User: The target is the biotin/lipoyl-binding carrier protein from Saccharopolyspora sp. HNM0983.

Target sequence: MAEEIRAEMVANVMSVSVTAGDRVGDGDALVLLESMKMEIPVLSEVSGTVAQVGVQAGDVVQEGDLIATVE

Starting nanobody, numbered sequentially like the target: QVQLVESGGGSVQAGGSLRLSCAASGSSISNYVMAWFRQAPGKGREGVAVIGRVPVYLDAVKGRFTISQDNAKNTLYLQMNSLKPEDTAMYYCAASSSSRGRYVVLPEGQADYWGQGTQVTVSS

Backbone model:
Amino acid sequence: MAEEIRAEMVANVMSVSVTAGDRVGDGDALVLLESMKMEIPVLSEVSGTVAQVGVQAGDVVQEGDLIATVE
Amino acid sequence: QVQLVESGGGSVQAGGSLRLSCAASGSSISNYVMAWFRQAPGKGREGVAVIGRVPVYLDAVKGRFTISQDNAKNTLYLQMNSLKPEDTAMYYCAASSSSRGRYVVLPEGQADYWGQGTQVTVSS
């Protein structure tokens, strides 16, 4: 079952910790976002394999933009 | 309607710790997104920590501060460790009824309820 992780607000992508094909566990960081000087460590809610990473460092995301998919 | 009262502020030396409390009355804090803000002299009020479903922190305090919430006691906390002089500020408890999400960044203008603040002073 795939989990889609989407941005919940406008944010800067500070770093990306994963790439497609990587295995992640529940609670592992996928990307680090920044909004209004607040650090947002976007975490996987499942254990699985990263199917897609939709962002790169330096991007600005909008609410609803795909960050990553974990299968 | 919720009323918020902060406590636990004071003066400490750099490297010290304080635990701030925010006692709520009139409504359950479980109905709100709860946050801590701070305002240093001559500066604007900035978000420090917000607890949606997952806590989010100001970059400058990450790893040193921990926000937590005890719904049974209707109380929000901020554990502040490894304090630095630049943490000197008036600290405010805030609640938003309109914000929701797993990760919440709460602009000052979206906080609906505020406490009167508690002063934290960190000397070197």
């Amino acid at each position: 079952m795939a989990e889609e992780i989407r941005a919940e607000m406008v944010a800067n992508v500070m770093s990306v910790s994963v790439t497609a094909g990587d295995r992640v566990g529940d609670g592992d960081a996928l990307v680090l976002l920044e909004s209004m000087k607040m650090e947002i460590p976007v975490l996987s809610e499942v254990s699985g394999t990263v199917a897609q990473v939709g962002v790169q460092a330096g991007d600005v995301v909008q609410e609803g933009d795909l960050i990553a998919t974990v299968e | 309607q919720v009323q918020l009262v902060e406590s636990g502020g004071g003066s400490v030396q750099a490297g010290g710790s304080l635990r701030l409390s925010c006692a709520a009355s009139g409504s359950s804090i479980s109905n709100y997104v709860m946050a801590w803000f701070r305002q240093a002299p001559g500066k604007g009020r900035e978000g420090v920590a917000v607890i949606g479903r997952v806590p989010v922190y100001l970059d400058a305090v990450k790893g040193r501060f921990t926000i937590s919430q005890d719904n049974a006691k209707n109380t929000l906390y901020l554990q502040m460790n490894s304090l630095k002089p630049e943490d000197t500020a008036m600290y405010y408890c805030a609640a938003s009824s309109s914000s929701r999400g797993r990760y919440v960044v709460l602009p000052e203008g979206q906080a609906d309820y505020w406490g009167q603040g508690t002063q934290v002073t960190v000397s070197s």

All structures and binding effects here are computed estimates, untested by experiment.

In the binder's CDR3, Y103 hydrogen-bonds with target E8 and L43 and touches I40 and V42, while V105 rests against target M36, M38 and I40. Can Y103A with V105K be regarded as beneficial?

Advisor: No, the pair is predicted to be strongly detrimental, with no reliable placement on the target. Removing a ring and putting a charge beside nonpolar residues could both contribute.

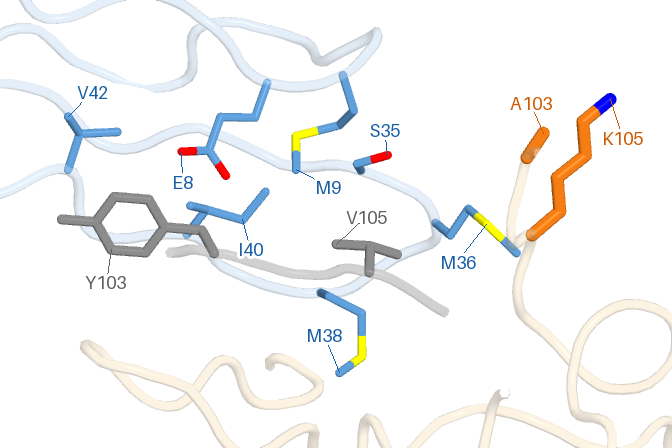
Y103A and V105K are overlaid on the earlier pose near target M36, M38 and I40, with old side chains gray, new ones orange and target residues blue. In every panel, a dashed line is a polar contact in that particular model; only those that persist from model to model count as bonds in the text.

User: Would Y103S alone, replacing that same tyrosine beside target I40 and V42, leave binding unaffected?

Advisor: No, predicted binding drops sharply, and no convincing complex forms. Serine is probably too small and polar to cover that patch.

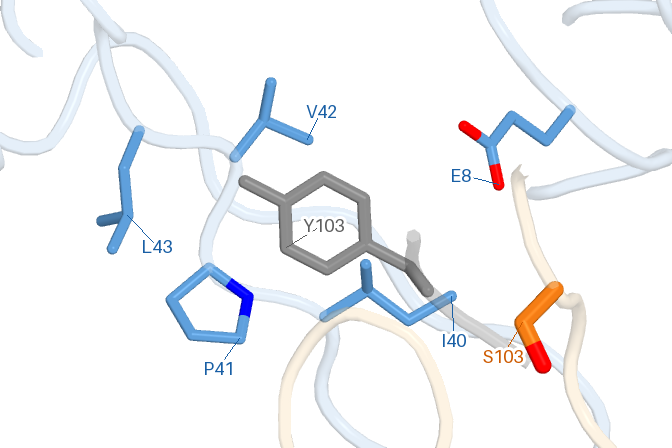
Y103S is overlaid on the earlier pose near target I40 and V42.

User: Binder V50 grazes target M38, and binder G101 grazes target E8. Suppose V50N and G101A are present. Is this a poorer binder?

Advisor: Yes, a much poorer one in the model, with no settled pose. Such faint contacts explain little, though either swap might disturb the binder's own shape.

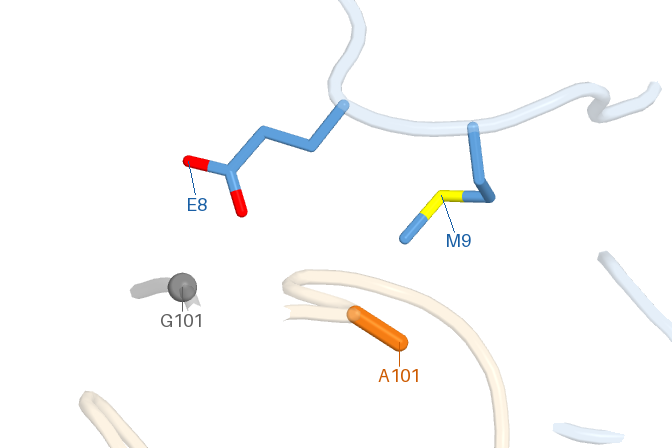
G101A is overlaid on the earlier pose near target E8 and M9.

User: In CDR2, Y57 shares a backbone hydrogen bond with target E39. Does Y57F favor or disfavor binding?

Advisor: It is predicted to do neither, so the starting design remains the current lead. F57 only brushes target K37, M38 and E39, while binder V105 gains contact with target M9. The hydroxyl appears dispensable.

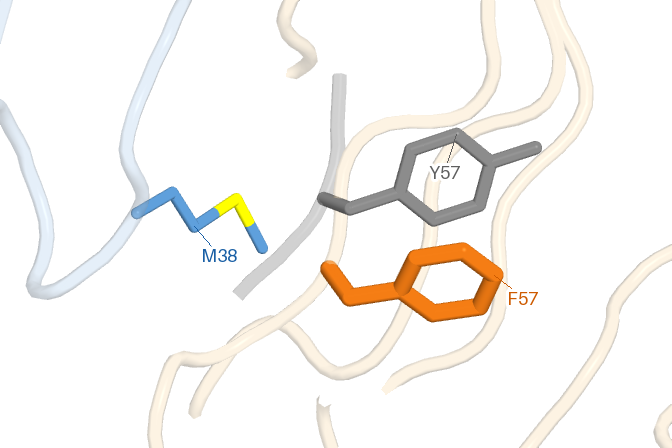
Y57F is shown with target M38.

User: Binder D59 pairs backbones with target K37 and touches E39. Binder R102 forms a salt bridge with target E45 and a hydrogen bond to E8. Can D59Y with R102N be considered beneficial?

Advisor: No, the pair is computed to be inconsequential and is not kept. Y59 retains its backbone bond, N102 bonds with target E3 and L43, and binder R53 gains a salt bridge to target D26. Binder Y103 loses its hydrogen bonds, so gains and losses may cancel.

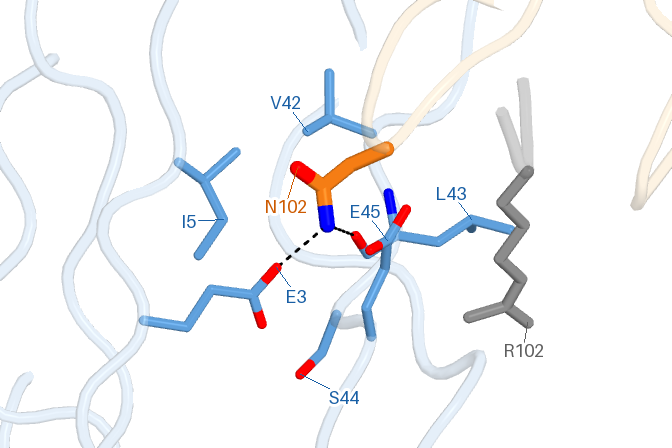
R102N is shown near target E3, L43 and E45, with the old binder overlaid on the new pose.

User: Is it true that R102K, replacing the arginine paired with target E45, leaves binding unaffected?

Advisor: No, expected binding drops, and the mutant's placement is uncertain. Lysine keeps the positive charge, so charge alone seems insufficient here.

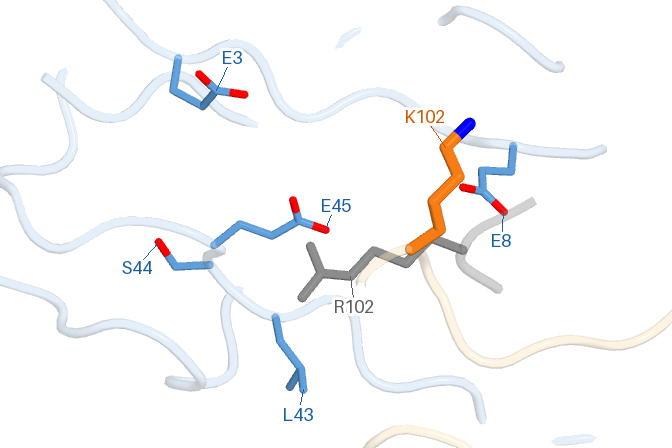
R102K is shown with target E3, E8 and E45.

User: In CDR2, V56 lies against target M38. Would V56M make a poorer binder?

Advisor: Yes, a far poorer one by prediction, without a dependable pose. The longer methionine may not fit where compact valine does.

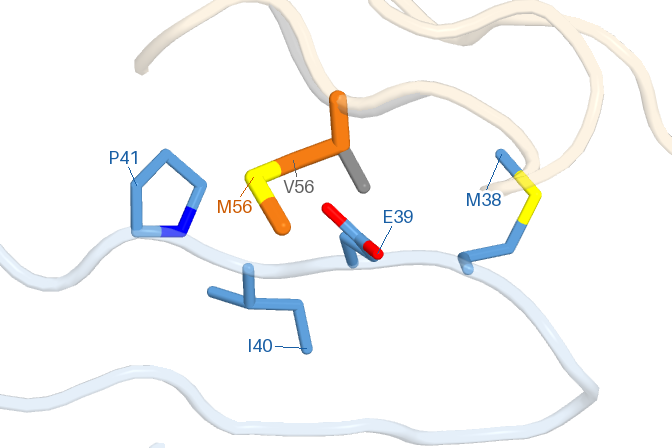
V56M is overlaid on the earlier pose near target M38 and I40.

User: Comment on whether D59N, replacing the aspartate beside target K37 and E39, favors or disfavors binding.

Advisor: It favors predicted binding, and this mutant becomes the current lead. N59 keeps the backbone pairing with target K37, nestles against it and adds a hydrogen bond to its backbone. Binder R53 and R102 gain salt bridges to target D26 and E3, although binder Y57 and Y103 lose bonds to target E39 and L43. Removing a negative charge near target E39 plausibly helps.

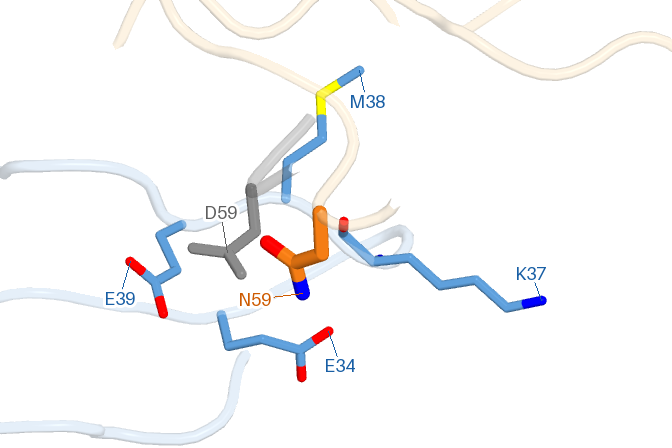
D59N is shown with target K37 and E39.

User: Binder L58 leans on target K37, and binder G101 skims target E8. Is adding L58A and G101S beneficial?

Advisor: No, it is modeled as highly detrimental, leaving no trustworthy pose. Lost leucine packing or a less flexible CDR3 could be responsible.

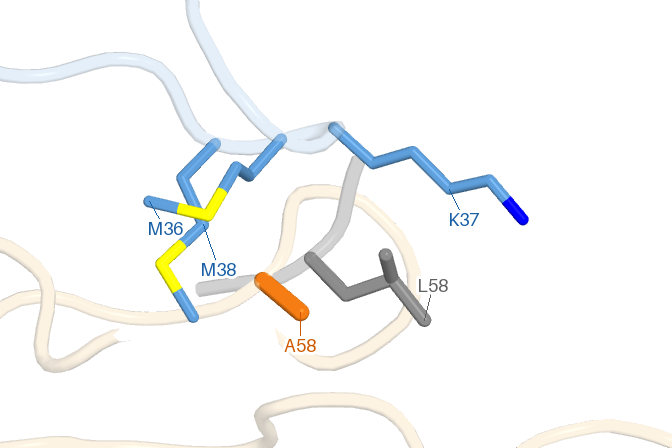
L58A is shown with target M36, K37 and M38.

User: Binder P107 touches target M36. Would P107Q, with L58A again shortening the leucine at target K37, leave binding unaffected?

Advisor: No, predicted binding falls steeply, and no clear arrangement emerges. Both L58A mutants fare badly, suggesting the leucine matters, but neither isolates it.

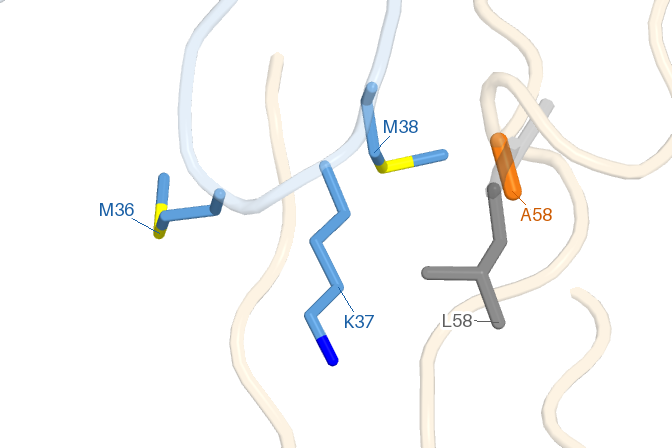
L58A appears beside target M36, K37 and M38.

User: Binder V54 lightly touches target P41 and L43, and binder Y57 now only skims target K37 through E39. Suppose V54L and Y57N are present. Is the binder poorer?

Advisor: Yes, it is expected to be much poorer and cannot be placed reliably. Those light contacts do not explain the loss.

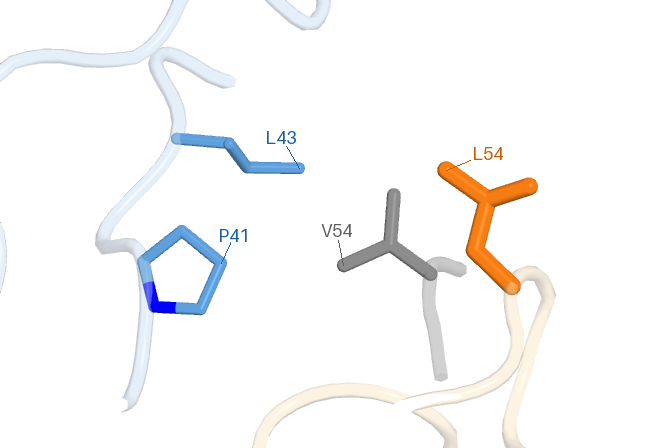
V54L is overlaid on the earlier pose near target P41 and L43.

User: Binder Y103 now sits among target A7, E8, M9, L33, I40 and V42, while binder Y57 remains peripheral. Can Y57S with Y103L be regarded as beneficial?

Advisor: No, the computed effect is severely detrimental, with no credible pose. Leucine may be a poor substitute for the broad ring at 103, though losing the ring at 57 could also matter.

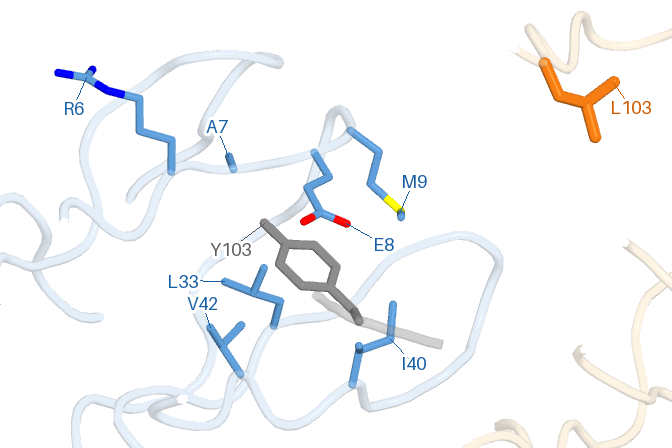
Y103L is overlaid on the earlier pose near target M9, L33, I40 and V42.

User: Binder R102 forms salt bridges with target E3 and E45, bonds to E8 and touches I5. Binder V104 has no consistent contact. Would R102Y with V104Y leave binding unaffected?

Advisor: No, predicted binding rises, and both swaps join the current lead. Y102 lies against target I5 and E45, Y104 finds no lasting partner, and binder P107 gains contact with target M9. Ring packing may compensate for the salt bridges, but neither swap is isolated.

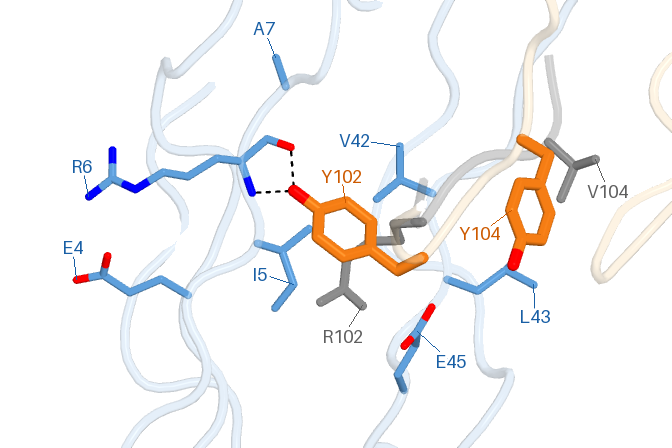
R102Y and V104Y are shown with target I5 and E45.

User: With binder Y102 against target I5 and E45, and binder V105 against target M9, M36 and I40, does Y102D with V105Y favor or disfavor binding?

Advisor: It disfavors binding in the model. Y105 keeps the same partners, while D102 bonds through its backbone to target E8 but brings a like charge close to it. Repulsion is a plausible cause, as is extra bulk at 105.

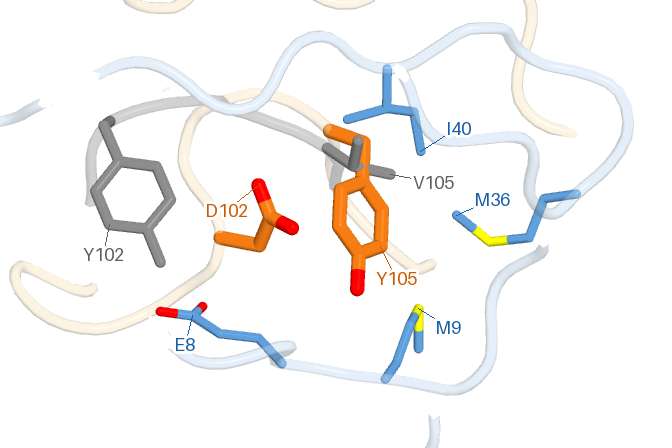
Y102D and V105Y are shown near target E8, M9, M36 and I40, with the old binder overlaid on the new pose.

User: Binder R100 grazes target E8, and binder P107 contacts target M9 and M36. Can R100K with P107I be considered beneficial?

Advisor: Yes, the pair is predicted to be beneficial and enters the current lead. K100 still only grazes target E8, and I107 keeps just the M9 contact. Binder L106 settles onto target M36 and M38 as binder V105 loses its contacts, and the backbone of binder Y103 bonds to target E8. Replacing the rigid proline may let CDR3 resettle, though R100K could contribute.

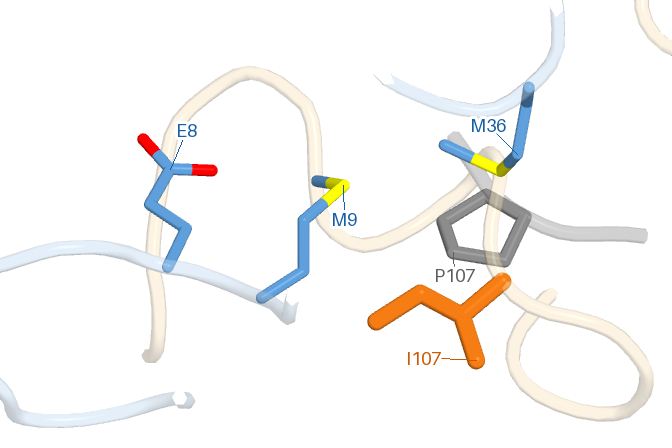
P107I is shown with target E8, M9 and M36.

User: Binder G101 brushes target E8, to which the backbone of binder Y104 now bonds. Is it true that G101Y with Y104R leaves binding unaffected?

Advisor: No, computed binding drops greatly. Both new residues hydrogen-bond with target E8, but binder Y102 loses its bond there, and binder V56 and L58 lose contact with target I40 and K37. Despite some gains elsewhere, the reshaped loop may unsettle the wider interface.

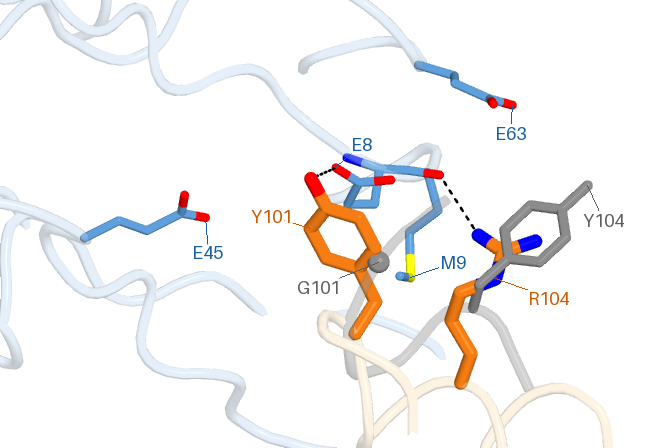
G101Y and Y104R are shown with target E8, M9, E45 and E63.

User: Binder V56 touches target M38 and I40, and binder Y103 contacts target E8 and I40. Would V56N with Y103N make a poorer binder?

Advisor: Yes, a far poorer one is predicted. N56 only skims target E39 through P41, N103 retains just target I40, and binder Y102 loses its bond to target E8. Small polar amides probably suit this nonpolar surface badly.

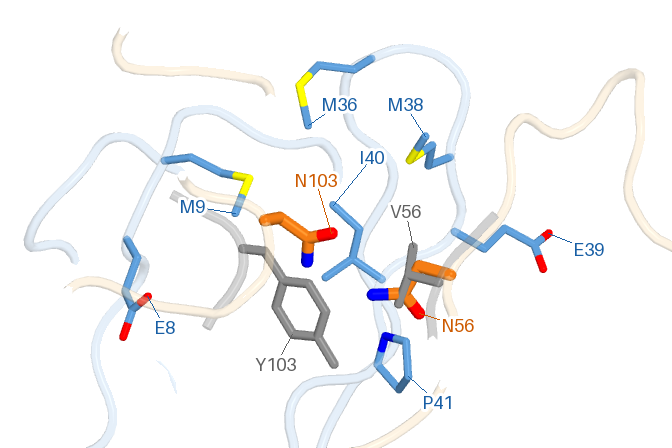
V56N and Y103N are shown with target E8, M38 and I40.

User: Which design is best overall?

Advisor: The one carrying D59N, R100K, R102Y, V104Y and P107I. It is predicted to bind far better than the start, with moderate confidence in its modeled interface.

Final sequence: QVQLVESGGGSVQAGGSLRLSCAASGSSISNYVMAWFRQAPGKGREGVAVIGRVPVYLNAVKGRFTISQDNAKNTLYLQMNSLKPEDTAMYYCAASSSSKGYYYVLIEGQADYWGQGTQVTVSS

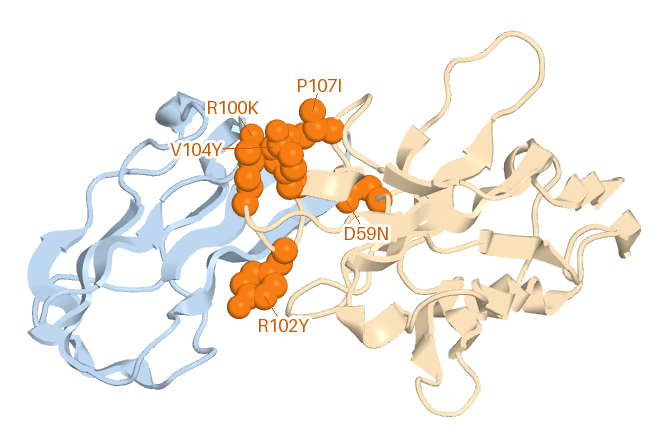
The final complex shows the target in pale blue, the binder in pale orange and the changed side chains as orange spheres.

User: What does this target want from a binder?

Advisor: The predictions favor nonpolar cover for target M9, M36, M38 and I40, supplied by compact V56, aromatic Y103, and aliphatic L106 and I107 in the binder. The backbone of binder residues 102 to 104 bonds to target E8, so loop shape probably matters too.

At target K37, they favor binder L58 and a neutral amide at 59. Binder R53 and K62 offer positive charges to target D26 and E39, while binder V54 covers target L43.

They most clearly disfavor serine at binder position 103, methionine at 56 and, less severely, lysine at 102. Paired swaps also caution against shrinking L58, replacing G101, removing the ring at 57, or placing an acid near target E8.